Shaping a minibinder against a Pseudomonas RES domain-containing protein

A lone tryptophan sat in a loop of the target, a RES domain-containing protein from Pseudomonas, offering a broad aromatic surface beside several acidic side chains.

Target sequence: MSKSFVRLDTFLSNDKKHIFSRCQFVFPSTTIGDYNQTTLTNTLIVAFEDLTTRLNKYHLKKCTLKNINTELPLLISHNIRNSCLPIGVESFDGDQAAFFLIEHEEKIALKPWNSNSITLENLSLLKFKHEIIITTEKLKKQKTFLTNHSST

Starting minibinder, 71 residues: MTRDELIVYLHEFRQEALRVADDPDAVRAVHREFSREMLARRERSGVEVTREEVRAALRQFLERNGLPSPV

The two are predicted to dock like this:
């Protein structure tokens, strides 16, 4: 599993007045995020920067397999900032995800907005944070490139 | 209304609806206001985005965020 889980596309609007992005996270057993929900690239960059800040201080809550279906929604409803997803963007509206320590292993728990079930994936918080940082830098470069080519 | 305009208006709708998310009546008012304005712009600018596409997009946002839908 050396591939990034981040699927990303950044482009100029047809009228060239805006820079838009599409984003979703693709994991082996599930996808989180709606690639059809286009958002403003600047808003996505801010959301990723905020996520990086939250991941630097992230607390891994212990949980059991038995309790995860209750614990994930409860954690997010308590405070949306407990989410390990970008917040404040259309791409992830209604989706829930957080890292837990389950049976002494770090796992990401994932609940798409339209699913009644939660999926667990083996992924370390450190690897997740690294990919978020890489994606943030990629977004900024794409924005700069498109900004420079939209002024003509 | 163009596809570009739809994206921008939905983003603005999102910002306003979430700002008042704790007040269901305010959310309904924001929804009514944006629906009215977006459909009016559609009538002026032609048919790239259908009336149903505007309504569906606003409704999907509300549903995804657990906010009150129009009655």

The structures were computed rather than measured, so read every effect on binding as a prediction.

On the binder's first helix, D4 hydrogen-bonded to the backbone of target N14 and D15, while I7 and V8 rested against target F20. Binder H11 hydrogen-bonded to target T43 and E90, and binder R14 formed a salt bridge with target D93. From the third helix, R64 paired with target D34, and N65 hydrogen-bonded to target D93.

The first variant combined Q60H and R64N, and it greatly underperformed the starting design in silico. Binder Q60 had only grazed the target, whereas R64 had lain against target D34, D93 and W113. Asparagine lacks arginine's reach and charge, a plausible cause, but the variant could not be placed reliably enough to read new contacts.

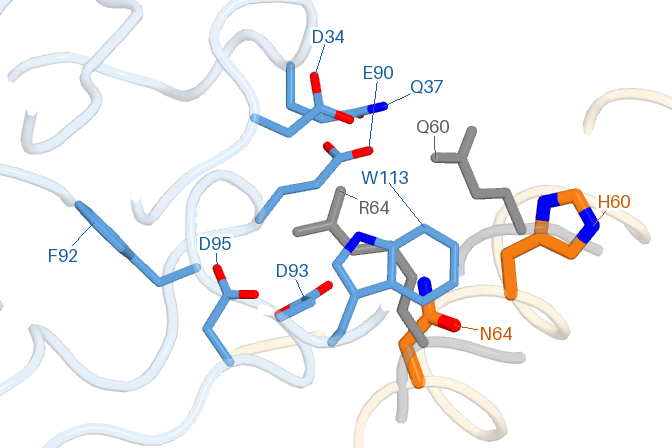
R64N and Q60H near target D34, D93 and W113, with old side chains gray, new ones orange and target residues blue. Dashes in these pictures mark polar contacts in a single prediction; the text goes by what most predictions agree on, which may be fewer bonds.

R14E with R64D was predicted to be strongly deleterious. No dependable binding mode emerged. Both binder arginines had paired with target aspartates, so reversing their charges probably turned attraction into repulsion.

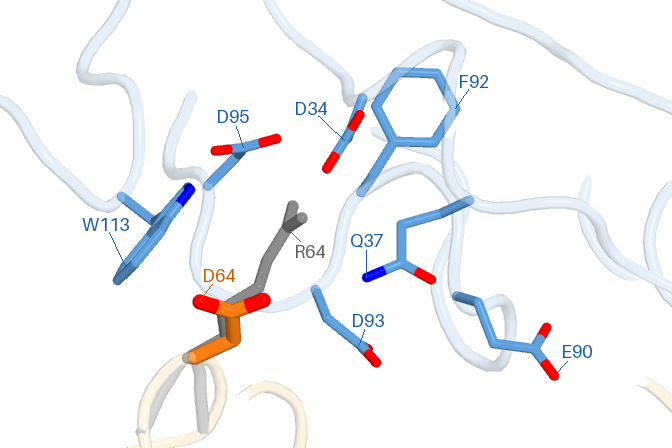
R64D, laid onto the earlier pose, near target D34, D93 and W113.

Pairing D4N with R64F brought a large predicted loss. Phenylalanine might in principle stack on target W113, but it cannot supply arginine's salt bridge or side-chain hydrogen bonds. D4N also removed a charge from the first helix, and with the complex uncertain, the effects could not be separated.

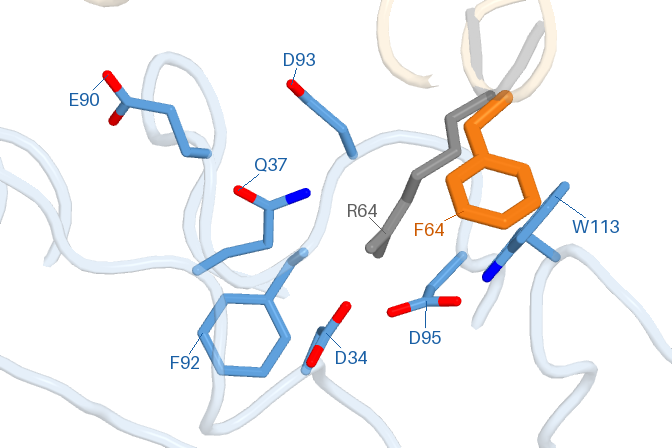
R64F, laid onto the earlier pose, beside target D34, D93 and W113.

D4N with R64K was expected to reduce affinity sharply. Lysine preserved the positive charge, yet no trustworthy complex resulted. It may have been a poor substitute for arginine's flat, multiply hydrogen-bonding tip, or asparagine may have gripped the target backbone less well than aspartate.

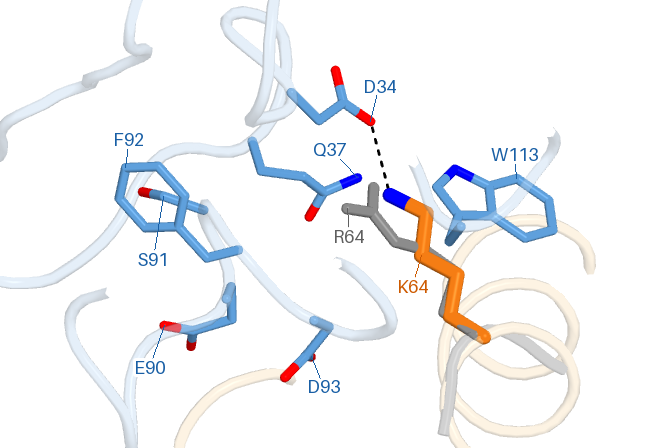
R64K near target D34, S91, D93 and W113.

The first-helix changes H11Y and R14L were predicted to be very harmful together. Leucine could not pair with target D93, and tyrosine may have been too bulky for the histidine's place against target L40 and T43. The binder's position was too uncertain to check either idea.

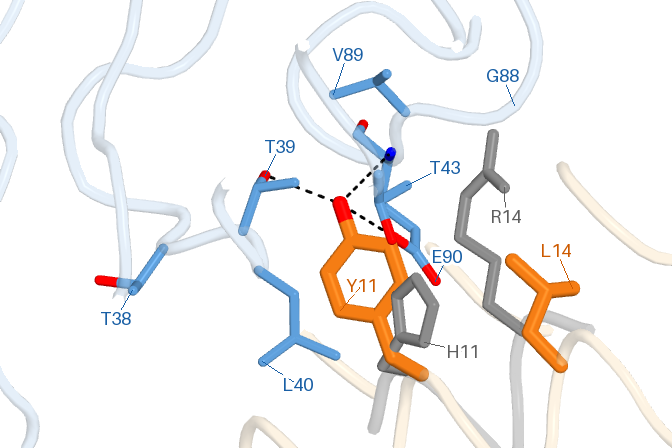
H11Y and R14L near target L40, T43 and E90.

A variant carrying I7G and R14N underperformed badly in silico. It had no well-defined placement. Glycine removed the side chain that had covered target F20 and T38, and it tends to loosen helices, while asparagine gave up the salt bridge to target D93.

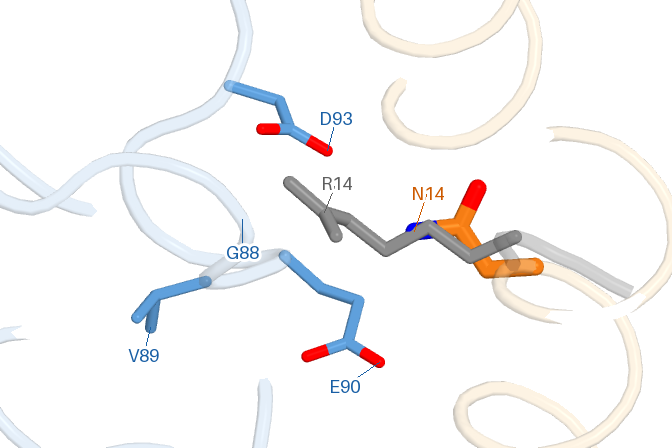
R14N beside target G88, V89, E90 and D93.

For H11V with R14Y, the predicted loss was large. Valine could not reproduce the hydrogen bonds to target T43 and E90, and tyrosine offered target D93 no positive charge. Either could explain why no reliable complex formed. The starting design remained the running best.

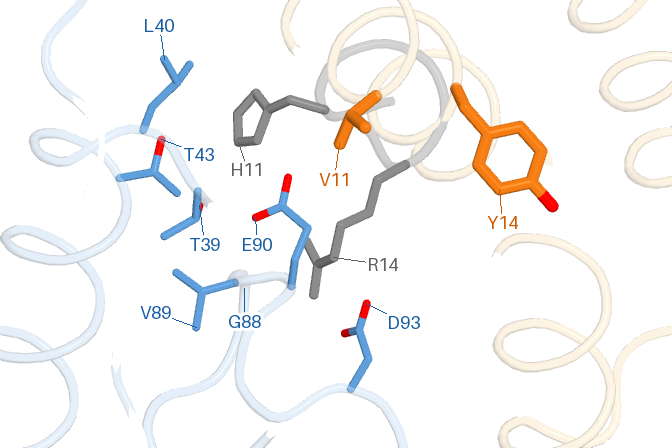
H11V and R14Y, laid onto the earlier pose, near target T43, E90 and D93.

E16A in the first helix and D22G in a loop were together predicted to be beneficial. Neither position touched the target consistently, before or after, but the binder shifted. Its R28 met target D93, and its R32 bonded to that residue's backbone and paired with target D95. Binder R64 meanwhile lost its salt bridge and backbone hydrogen bond. Removing two negative charges may have suited this acidic site, or altered the binder's shape. Both changes entered the running best.

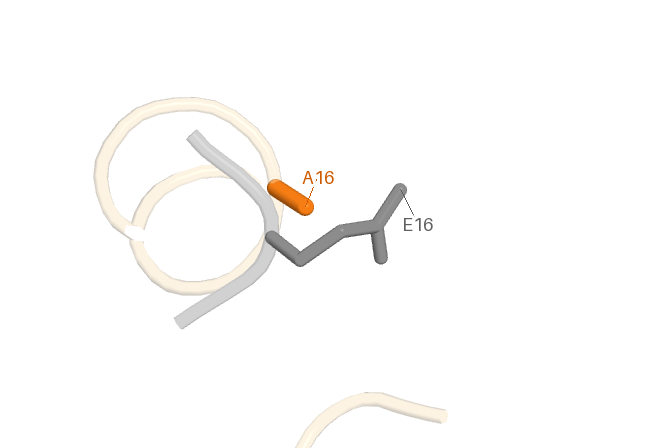
E16A, with no target residue close enough to draw.

On that background, R14L with E33K was expected to reduce affinity. Leucine still touched target E90 but lost the salt bridge to target D93 and the hydrogen bonds to the backbone of target I87 and V89. In the second helix, K33 only brushed target W113, where glutamate had packed. A new bond from binder R32 to the target S91 backbone apparently did not compensate.

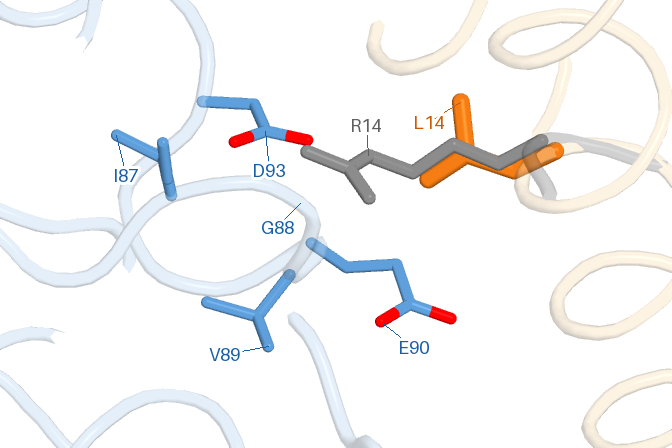
R14L near target I87, V89, E90 and D93.

Two third-helix changes, V54I and F61T, gave a predicted gain and were carried forward. Neither position made lasting target contact in either form, yet the binder moved again. Its R64 recovered the salt bridge to target D34 and the bond to the target D93 backbone, while binder R28 and R32 lost contacts with that aspartate. Repacking within the binder may have repositioned the helix.

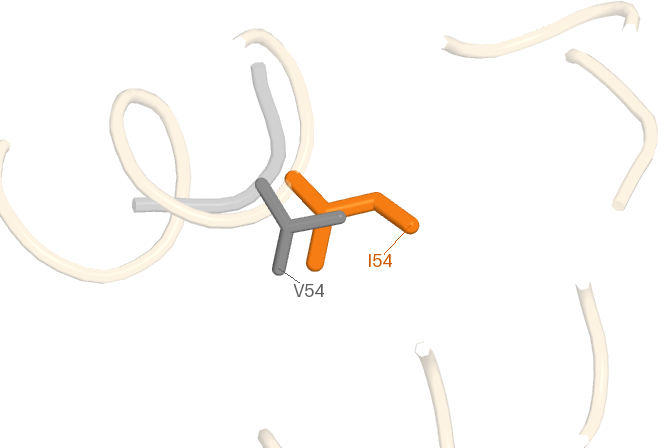
V54I, with the old binder laid onto the new pose and no target residue near enough to draw.

D4A with H11N was predicted to be highly deleterious. Alanine retained contact with target F20 but could not hydrogen-bond to the backbone of target N14 and D15. Binder N11 stayed against target L40 and T43, bonding to T43 instead of E90. These losses seemingly outweighed new contacts, including a salt bridge from binder R14 to target E90.

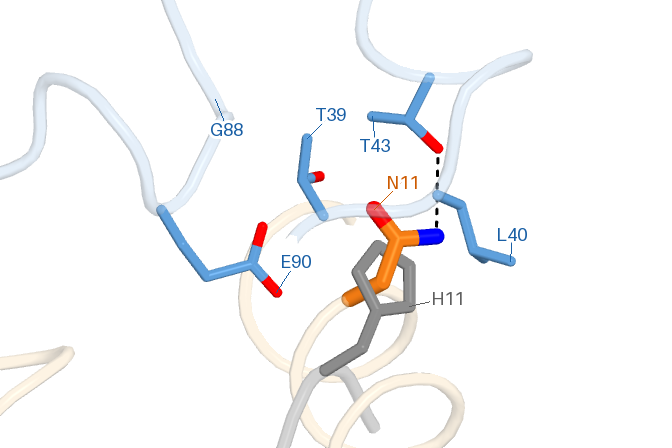
H11N near target L40, T43 and E90.

With Y9R in the first helix and T50S in a loop, the next variant outperformed the running best in silico and replaced it. Neither the old nor the new residues engaged the target steadily. Elsewhere, binder Q60 settled against target W113 and binder R64 gained a bond to the target S91 backbone, although binder R14 left target V89. Added positive charge may have helped, but the contacts showed no direct cause.

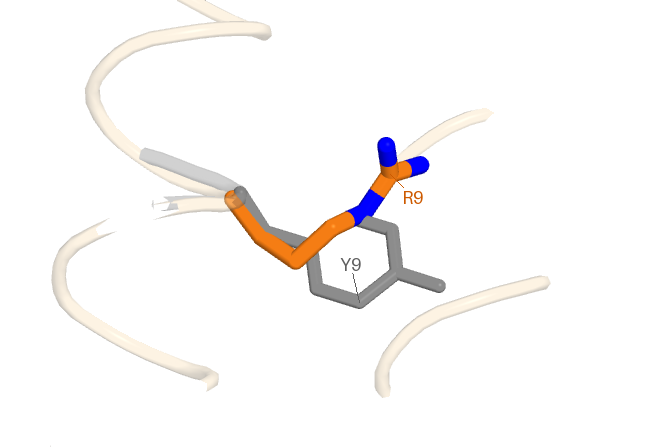
Y9R, with no target residue within drawing range.

A steep predicted loss followed D4S with V8Y. Serine kept the backbone hydrogen bond to target N14 but lost the one to target D15. Tyrosine lay against target H18 and L40, and neither new residue touched target F20 as its predecessor had. This end of the helix was probably less well anchored.

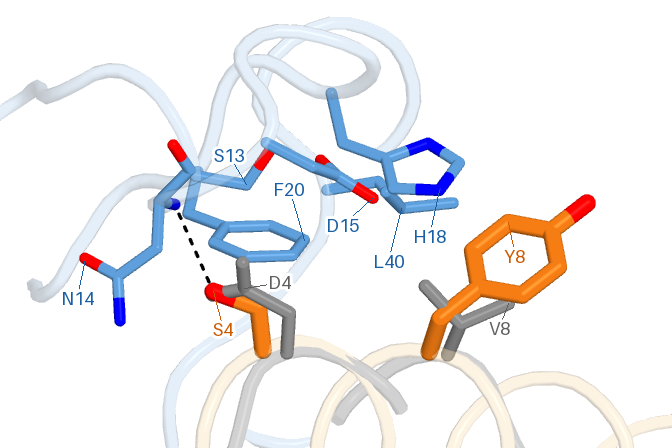
D4S and V8Y near target N14, D15, H18, F20 and L40.

D4L with E63R was expected to reduce affinity greatly. Leucine met target H18 and F20 but formed no hydrogen bonds, and binder V8 lost contact with those same rings, suggesting that leucine had displaced it. Closer contact between the third helix's R63 and target W113 did not rescue the variant.

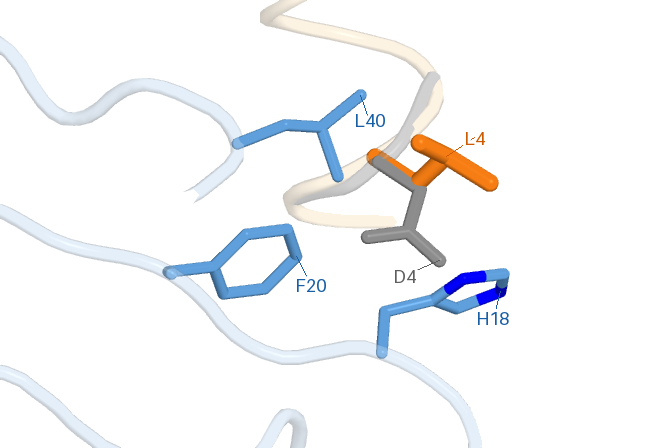
D4L near target H18, F20 and L40, with the old binder laid onto the new pose.

Combining R14Y with R64L was predicted to be severely harmful. Tyrosine hydrogen-bonded to target D93 in place of a salt bridge, and leucine kept none of the arginine's links to target D34, S91, D93, G94 or W113. The binder shifted, and its D4 lost the bond to target D15, so the disturbance appeared to spread across the interface.

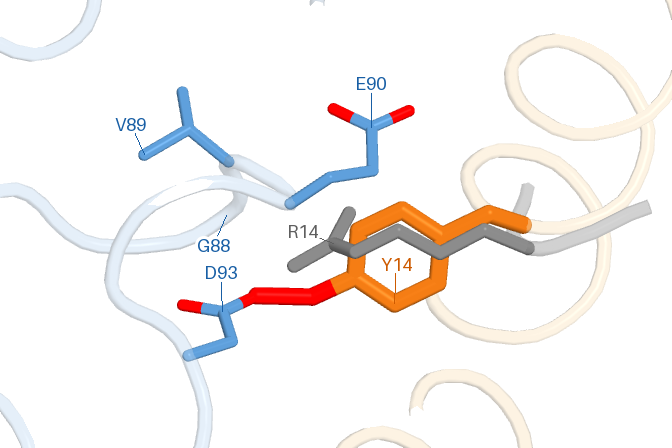
R14Y beside target V89, E90 and D93.

The conservative pair V8L and R14K underperformed in silico. Leucine still contacted target H18 and F20, and lysine formed salt bridges with target E90 and D93, so the local contacts did not explain the result. The cost may have arisen elsewhere, since binder D4 lost its bond to target D15 and binder H11 no longer packed against target T43 and E90.

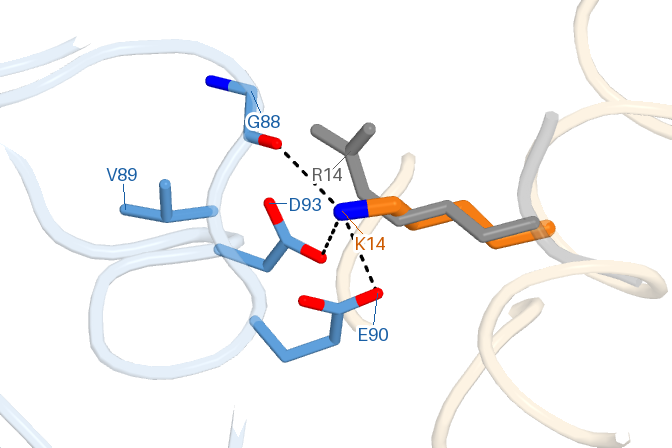
R14K near target G88, E90 and D93.

D4E with P70A produced a predicted loss. Glutamate kept the charge and most contacts of aspartate but missed the hydrogen bond to the target D15 backbone, perhaps because it is one carbon longer. Binder position 70, in a loop, had no persistent target contact, though removing its proline could also have mattered.

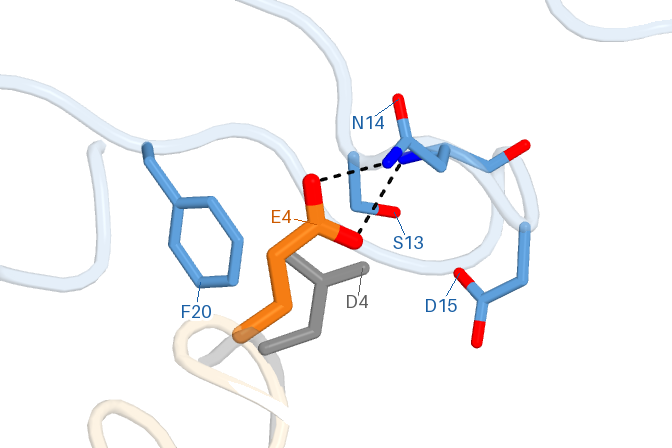
D4E near target S13, N14, D15 and F20.

D4K with I7E was predicted to be strongly deleterious. The binder could not be placed with confidence. Lysine might seem a natural partner for target D15, but its side chain cannot accept backbone hydrogen bonds, and glutamate would have put a charge against the nonpolar ring of target F20.

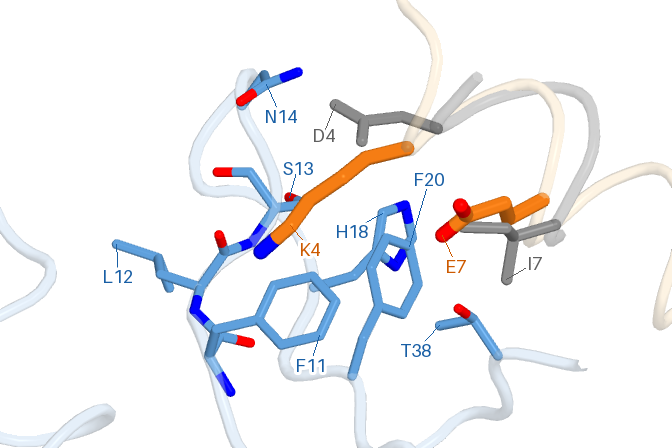
D4K and I7E, laid onto the earlier pose, near target N14, F20 and T38.

The overall best design carried Y9R, E16A, D22G, T50S, V54I and F61T. It far outperformed the start in silico, with a confidently predicted interface.

Final sequence: MTRDELIVRLHEFRQAALRVAGDPDAVRAVHREFSREMLARRERSGVEVSREEIRAALRQTLERNGLPSPV

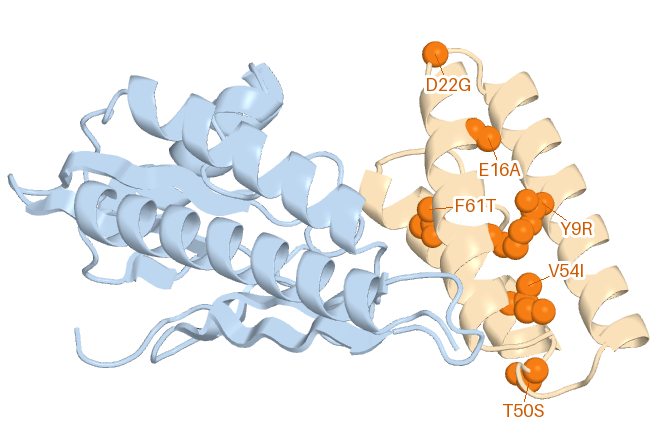
The final complex, with the target pale blue, the binder pale orange and side chains that differ from the start as orange spheres.

The predictions favored arginines at binder positions 14 and 64, facing target D93 and D34, supported by binder N65 on target D93 and binder Q60 on target W113. Along the first helix they favored aspartate at position 4 to grip the backbone of target N14 and D15, despite the nearby like charge. They also favored compact nonpolar residues at 7 and 8 against target F20, and histidine at 11 among target L40, T43 and E90. Because changes came in pairs, each individual preference remained an inference.

All predicted gains came from positions outside the interface, which together made the binder less negative. The changes to avoid, by these predictions, were neutralizing or reversing either arginine, putting charge against target F20, and assuming that lysine could replace arginine or that glutamate or asparagine could replace aspartate.